# Side-chain substitutions in a nanobody directed at GlpE

A glycine in a short loop between a helix and a strand marked the binding site on the thiosulfate sulfurtransferase GlpE. Having no side chain, it left the target's backbone open to an approaching nanobody. All structures and binding effects described here were predicted by computation, and none was measured.

Target sequence: MTQHQPLLTPATDAGDRVAAGAFLVDDRSAGGRASAGAIPGATVTDREDLDAIFGSVAAPAVSLDTPIVVVCGSERGSGPVAEALAARGYTNVSHVEGGFPAWRDAGLPAEPGADAEGEPASSGPHEPVRQRA

Starting nanobody: EVQLVESGGGLVQPGRSLTLSCAASGFTIKIFTSGWYRQAPGKQRELVAAIRGNFIYYADSVKGRFTISRDNAKNSIYLQMNSLRPEDTALYYCAISKNLGLIATSPSDYDYWGQGTQVTVSS

In silico complex, binder last:
């Protein structure tokens, strides 16, 4: 049996994967993104919405060898989504050790959240995350 | 302010080559999809080539003749166009998508656009 287990990586490895073209998924709630900060350009989805983005198991909308990085508030949130993608046949799934806090601490792209009161506001774009079907 | 400025267009004879350049400022392009679109008179805008990280897309009509590349240090995107044909005549646009999903292939996925550079292939 060949099962492709998701890889738990440091945030810096996740950043390198995204720079190399990996599909970035943010499975935090709207509230979580609002309080801690959004990742500009990430595809927002959750475990129950995966078919809308990735298609069904029988008719995948994304090539099964596509590199996918999943970010949540911690690996406890991203693990079930990464495992659900692996169960659908995706062979290159990883997620971020320490979640979004580790992503932000590594200096990767992030918008300020409400929890960041007193920090300088980002001058970057504040556009809604767009999804690909 | 984000700006994309294309250059390198012109009038050339069939079979010749051109290199298009797109200089981006106000935005670091490294992790995002960079694309070249073209629009001929009376036609819809068509994706010619796109690059994101290690992934590259070419339209079937240009495969083997055109090469997209990116220089992250110069924050610039290039399109080498070889063996040009009259049907390559179009206004060529550089575009950037901020979407970090699949390599972007639809115009609605692209957030920043240049003003275009004209390529005319004629005897």
């Amino acid at each position: 049996m060949t099962q492709h287990q998701p890889l738990l990586t440091p945030a810096t490895d996740a950043g390198d994967r995204v720079a190399a073209g990996a599909f970035l998924v943010d499975d935090r709630s709207a509230g979580g993104r609002a309080s801690a900060g959004a990742i500009p350009g990430a595809t927002v989805t959750d475990r129950e919405d995966l078919d809308a983005i990735f298609g069904s198991v029988a008719a995948p909308a994304v090539s099964l060898d596509t590199p996918i990085v999943v970010v949540c508030g911690s690996e406890r949130g991203s693990g079930p989504v990464a495992e659900a993608l692996a169960a659908r046949g995706y062979t290159n799934v990883s997620h971020v050790e320490g979640g979004f806090p580790a992503w932000r601490d590594a200096g990767l792209p992030a918008e300020p959240g409400a929890d960041a009161e007193g920090e300088p506001a980002s001058s970057g774009p504040h556009e809604p995350v767009r999804q690909r079907a | 302010e984000v700006q994309l400025v294309e250059s390198g267009g012109g009038l050339v004879q069939p079979g010749r080559s051109l290199t298009l350049s797109c200089a981006a400022s106000g935005f670091t392009i490294k992790i995002f999809t960079s694309g070249w679109y073209r629009q001929a008179p009376g036609k819809q805008r068509e994706l010619v080539a796109a690059i994101r990280g290690n992934f590259i897309y070419y339209a079937d009509s240009v495969k083997g003749r055109f090469t997209i590349s990116r220089d992250n240090a110069k924050n610039s995107i290039y399109l080498q166009m070889n063996s040009l044909r009259p049907e390559d005549t179009a206004l060529y646009y550089c575009a950037i998508s901020k979407n970090l999903g699949l390599i972007a292939t639809s115009p609605s996925d692209y957030d920043y656009w240049g003003q275009g550079t004209q390529v005319t292939v004629s005897s």

Residues were numbered sequentially along each chain. Initially, the binder's CDR2 gathered around that glycine, target Gly21, through Arg52, Asn54 and Phe55. Ile31 of CDR1 lay against target Ala19 and Pro109, while Leu100 and Leu102 of CDR3 reached the strand bearing target Phe23 and Leu24. Each variant was compared with the parent sequence, meaning the best design up to that point.

## 1. Gly53→Lys + Phe55→His

Computed binding fell sharply with Gly53→Lys + Phe55→His in CDR2. Gly53 had skimmed target Ala19 to Gly21, and Phe55 had rested on target Gly21 and Pro67. The variant could not be placed reliably. Crowding by lysine or the greater polarity of histidine may have been responsible.

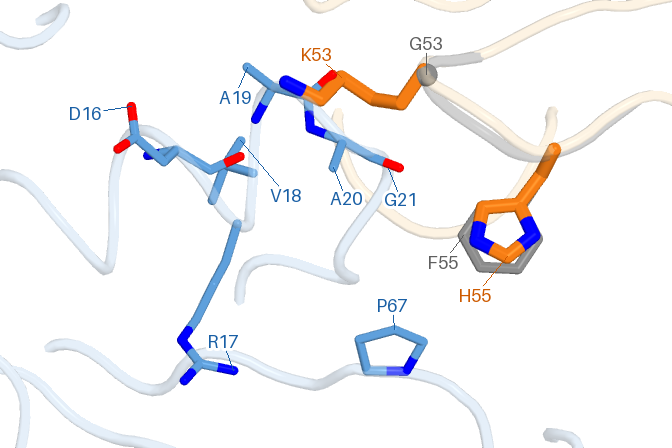
Gly53→Lys + Phe55→His overlaid on the parent's pose, with old side chains gray, new ones orange and target residues, including Ala20, Gly21 and Pro67, blue. Each close-up shows one of several predicted models, with close polar atoms joined by dashes; the text goes by what most predictions agree on, which may be fewer bonds.

## 2. Gly101→Tyr

Gly101→Tyr in CDR3 scored far below the parent sequence. The glycine had made only glancing contact with target Gly21, Phe23, Gly41 and Thr43, and tyrosine left no dependable binding arrangement. The loop probably ran too close to the target to admit a ring.

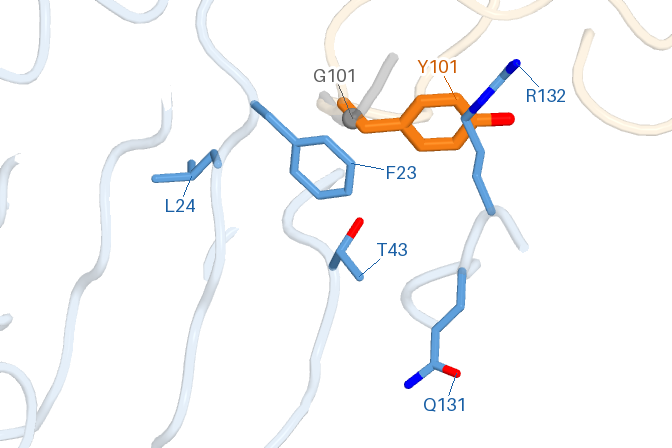
Gly101→Tyr superimposed on the parent's pose, near target Phe23, Leu24 and Thr43.

## 3. Arg52→Val

With Arg52→Val in CDR2, computed binding dropped steeply. Arginine had lain against target Gly21 and hydrogen-bonded to the backbone of Val18, Gly21 and Ala22. Valine's short side chain cannot donate hydrogen bonds, which may explain why no convincing complex emerged.

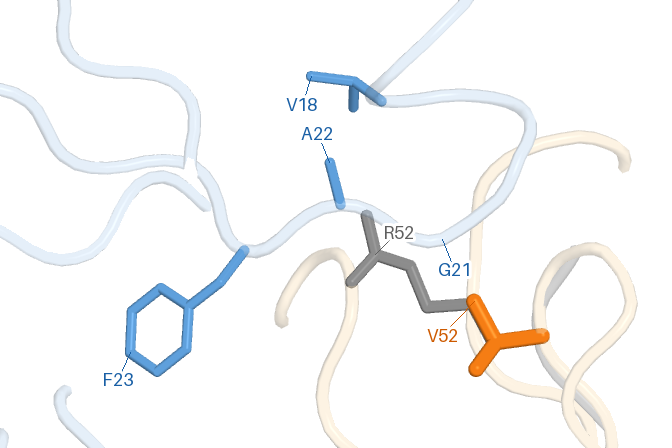
Arg52→Val laid onto the parent's pose, with target Val18, Gly21 and Ala22.

## 4. Phe32→Tyr

Phe32→Tyr in CDR1 scored above the parent sequence and was carried forward. The substitution added a hydroxyl to the ring, but neither residue touched the target consistently, so the contacts did not explain the gain.

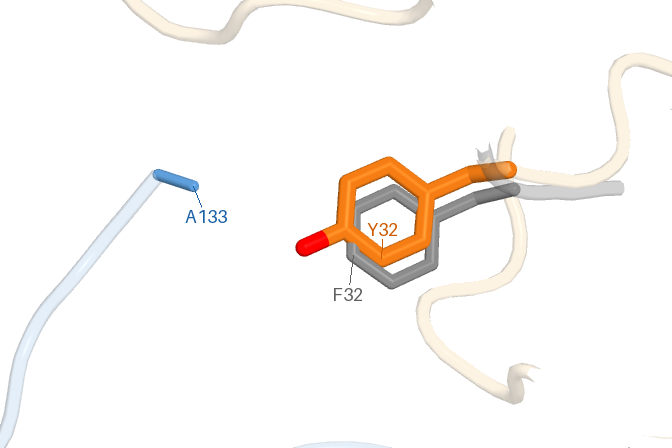
Phe32→Tyr, shown with target Ala133.

## 5. Leu100→Asp

A large fall in computed binding followed Leu100→Asp in CDR3. Leucine had nestled among target Val18, Leu24 and Gly41, while its main chain hydrogen-bonded to those of Leu24 and Gly41. The variant's position on the target was uncertain, plausibly because burying a carboxylate in this nonpolar patch would be costly.

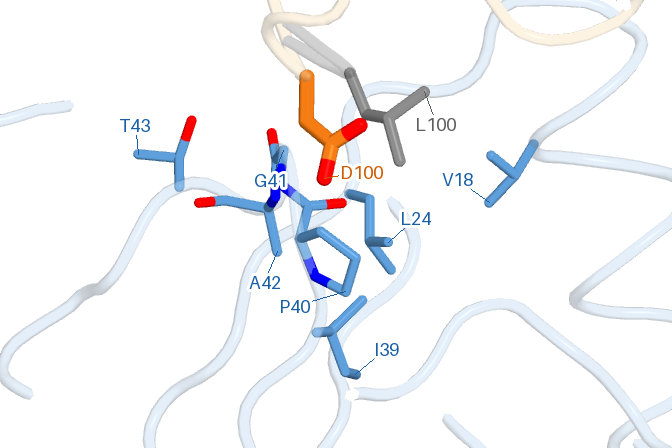
Leu100→Asp overlaid on the parent's pose, among target Val18, Leu24 and Gly41.

## 6. Arg52→Met

The Arg52→Met variant scored far below the parent sequence. No reliable arrangement replaced the one in which arginine bonded to the backbone around target Gly21. Methionine is long and flexible but lacks the guanidinium group, suggesting that reach alone could not stand in for hydrogen-bond donors.

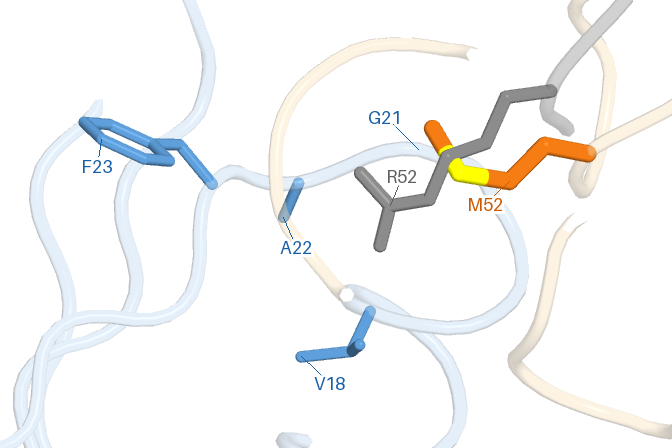
Arg52→Met beside target Val18, Gly21, Ala22 and Phe23.

## 7. Gly53→Asn

Gly53→Asn sent computed binding down sharply. Glycine's light contact with target Ala19, Ala20 and Gly21 gave way to a poorly defined complex. Made alone, this substitution suggested that the CDR2 turn needed either the small size of glycine or its unusual backbone freedom.

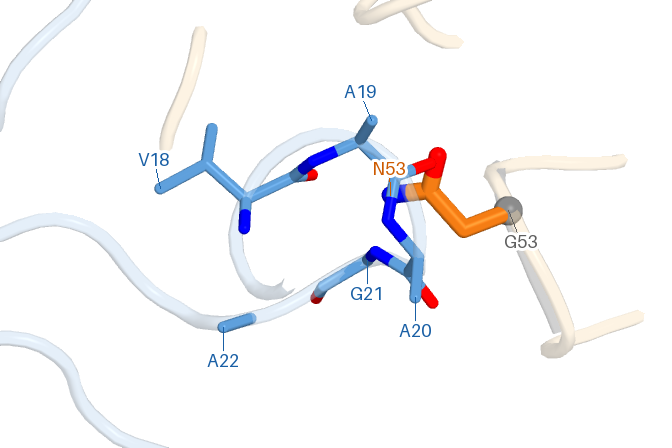
Gly53→Asn superimposed on the parent's pose, beside target Ala19, Ala20 and Gly21.

## 8. Phe55→Tyr + Leu100→Tyr

Together, Phe55→Tyr + Leu100→Tyr scored far below the parent sequence. Phe55 had covered target Gly21 and Pro67, and Leu100 had occupied the patch at target Val18 and Leu24. The variant found no well-supported position. Tyrosine may have been too bulky at position 100, although the two effects were not separated.

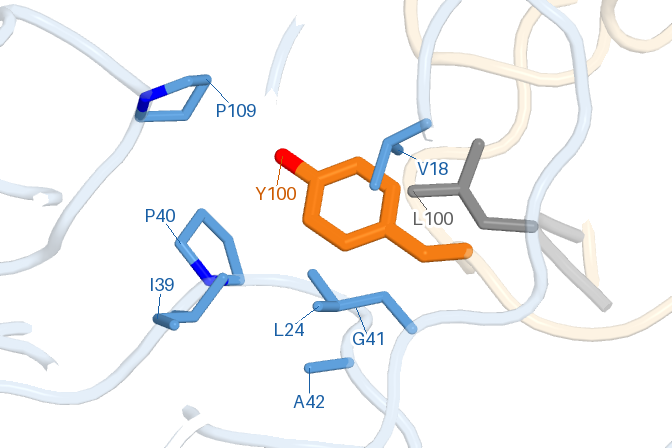
Leu100→Tyr with target Val18, Leu24, Pro40 and Gly41.

## 9. Ile31→Met + Leu102→Asn

Computed binding went up with Ile31→Met + Leu102→Asn, and both were retained. In this parent, Ile31 had rested only on target Ala19, whereas methionine also reached Gly15, Val18 and Pro109. Asn102 kept leucine's contact with target Phe23 but lost Val62. The longer, unbranched methionine may have outweighed that loss, though this variant alone could not assign credit.

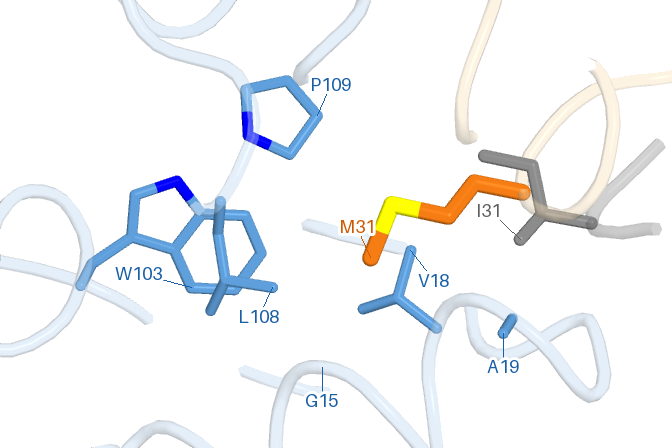
Ile31→Met among target Gly15, Val18, Ala19 and Pro109.

## 10. Arg52→Tyr + Leu100→Ser

Arg52→Tyr + Leu100→Ser lowered computed binding greatly. The pair removed both the guanidinium that bonded to the target's Gly21 loop and the hydrophobic side chain that met target Val18 and Leu24. No trustworthy placement remained, and either loss might have sufficed.

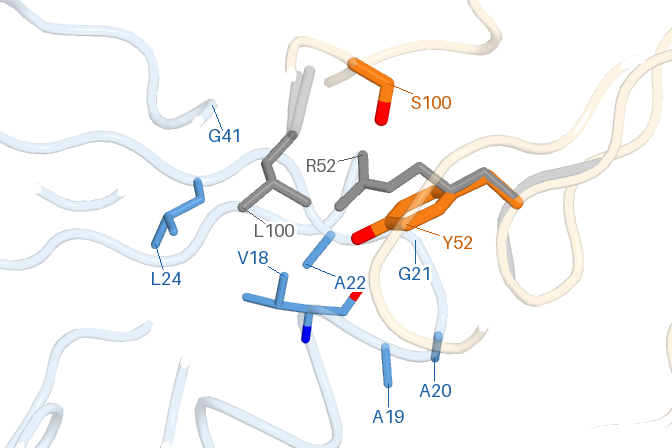
Arg52→Tyr + Leu100→Ser laid onto the parent's pose, with target Val18, Gly21, Leu24 and Gly41.

## 11. Lys30→Trp + Asn54→Leu

The variant carrying Lys30→Trp + Asn54→Leu scored far below the parent sequence. Lys30 in CDR1 had only grazed target Ala19, while tryptophan lay against Ala19 and Leu108. Leu54 kept the main-chain hydrogen bond to target Ala20 and added packing there, and binder Met31 gained contact with target Trp103. These additions did not explain the fall, though replacing polar residues with partly exposed hydrophobic ones may have carried a cost.

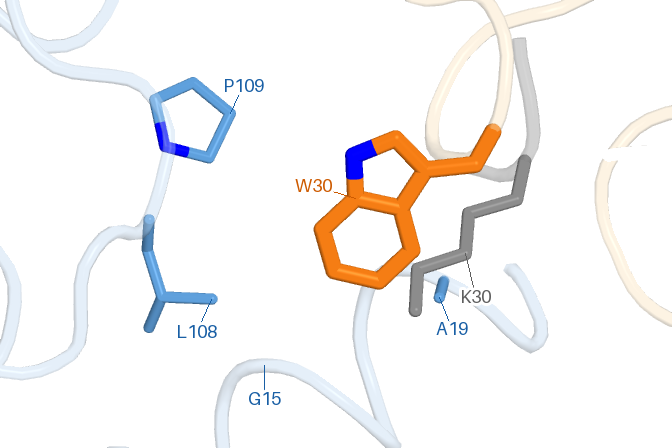
Lys30→Trp near target Ala19, Leu108 and Pro109.

## 12. Lys98→Met

Lys98→Met in CDR3 raised computed binding and entered the parent sequence. Lysine had merely brushed target Pro40 and Gly41, whereas methionine settled against Pro40. An uncharged chain of similar length probably suited the nonpolar proline ring better.

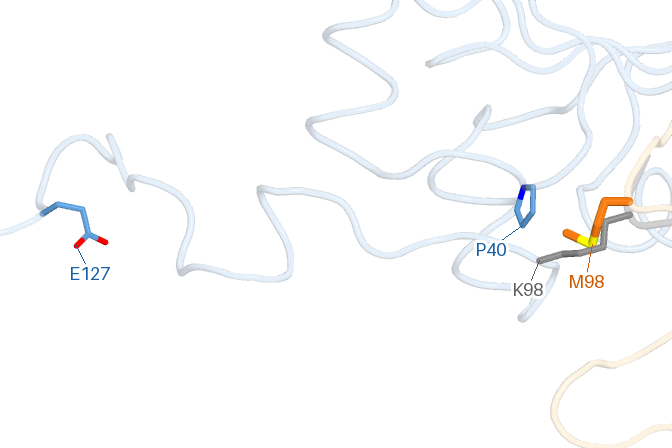
Lys98→Met with target Pro40 and Glu127.

## 13. Gly53→Arg + Phe55→Trp

Computed binding went far down with Gly53→Arg + Phe55→Trp. Both original residues had lain next to target Gly21, and their larger replacements left the nanobody without a credible placement. This agreed with a need for glycine at position 53, but left the effect of tryptophan unresolved.

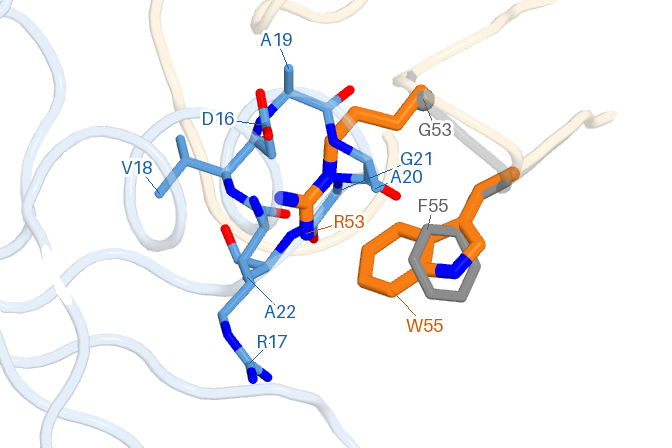
Gly53→Arg + Phe55→Trp overlaid on the parent's pose, along target Asp16 to Ala22.

## 14. Met31→Ile

The reversion Met31→Ile scored below the parent sequence. Isoleucine held on to target Ala19 but gave up Gly15, Val18 and Pro109. This isolated one substitution from variant 9 and supported the inference that methionine helped by spanning the target's helix and the neighbouring proline.

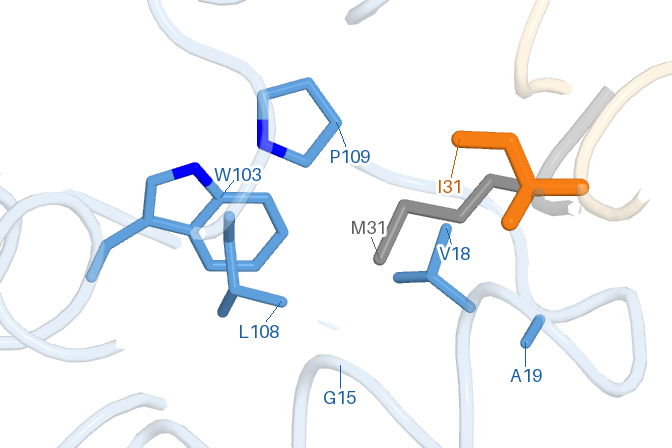
Met31→Ile among target Gly15, Val18, Ala19 and Pro109.

## 15. Phe55→Leu

Phe55→Leu left computed binding essentially unchanged and was not adopted. Leucine lay on target Gly21 as phenylalanine had, although binder Arg52 lost its hydrogen bond to that residue's backbone. An aromatic ring thus appeared dispensable when another hydrophobic group took its place.

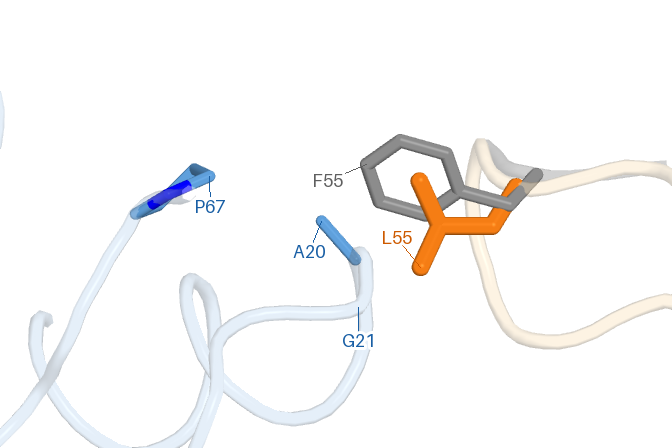
Phe55→Leu beside target Ala20, Gly21 and Pro67.

## 16. Tyr32→Arg + Asn102→Gln

Tyr32→Arg + Asn102→Gln scored above the parent sequence, and both were kept. Tyr32 had by this stage formed a hydrogen bond to the backbone of target Pro40, which arginine preserved. Asn102 had only lightly touched target Phe23 and Thr66, whereas glutamine packed against Phe23 and Val62. Its extra methylene may have improved the fit, but neither substitution was tested alone.

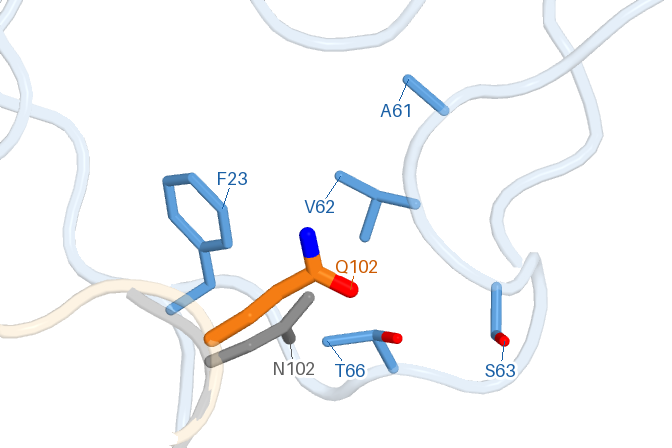
Asn102→Gln with target Phe23, Val62 and Thr66.

## The final design and the preferences of the site

Variant 16 was the best design overall, scoring far above the starting nanobody with a confidently predicted interface. Its net substitutions were Ile31→Met + Phe32→Arg + Lys98→Met + Leu102→Gln.

Final sequence: EVQLVESGGGLVQPGRSLTLSCAASGFTIKMRTSGWYRQAPGKQRELVAAIRGNFIYYADSVKGRFTISRDNAKNSIYLQMNSLRPEDTALYYCAISMNLGQIATSPSDYDYWGQGTQVTVSS

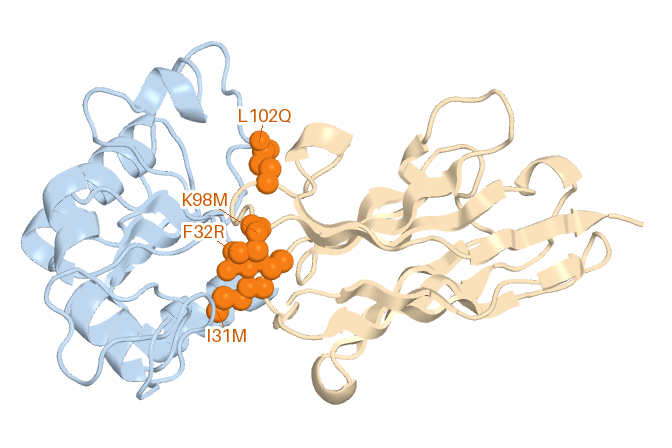
The final complex, with the target pale blue, the binder pale orange and side chains that differ from the start as orange spheres.

The predictions favored a binder that recognized exposed target backbone and covered the nonpolar patches beside it. At its core, Arg52 donated hydrogen bonds around target Gly21, and Leu100 combined aliphatic packing with main-chain bonds to target Leu24 and Gly41. Asn54 added a main-chain bond to target Ala20, and position 55 accepted either phenylalanine or leucine.

Around this core, computed binding benefited from flexible, hydrophobic methionine at binder positions 31 and 98, although the contact of Met98 with target Pro40 was not a steady feature of the final model. Arg32 and Gln102 were favored as a pair. The predictions argued against replacing Arg52, putting a negative charge at position 100, enlarging Gly53 or Gly101, and placing bulky hydrophobic residues at positions 30 and 54 together, even though those residues touched more of the target.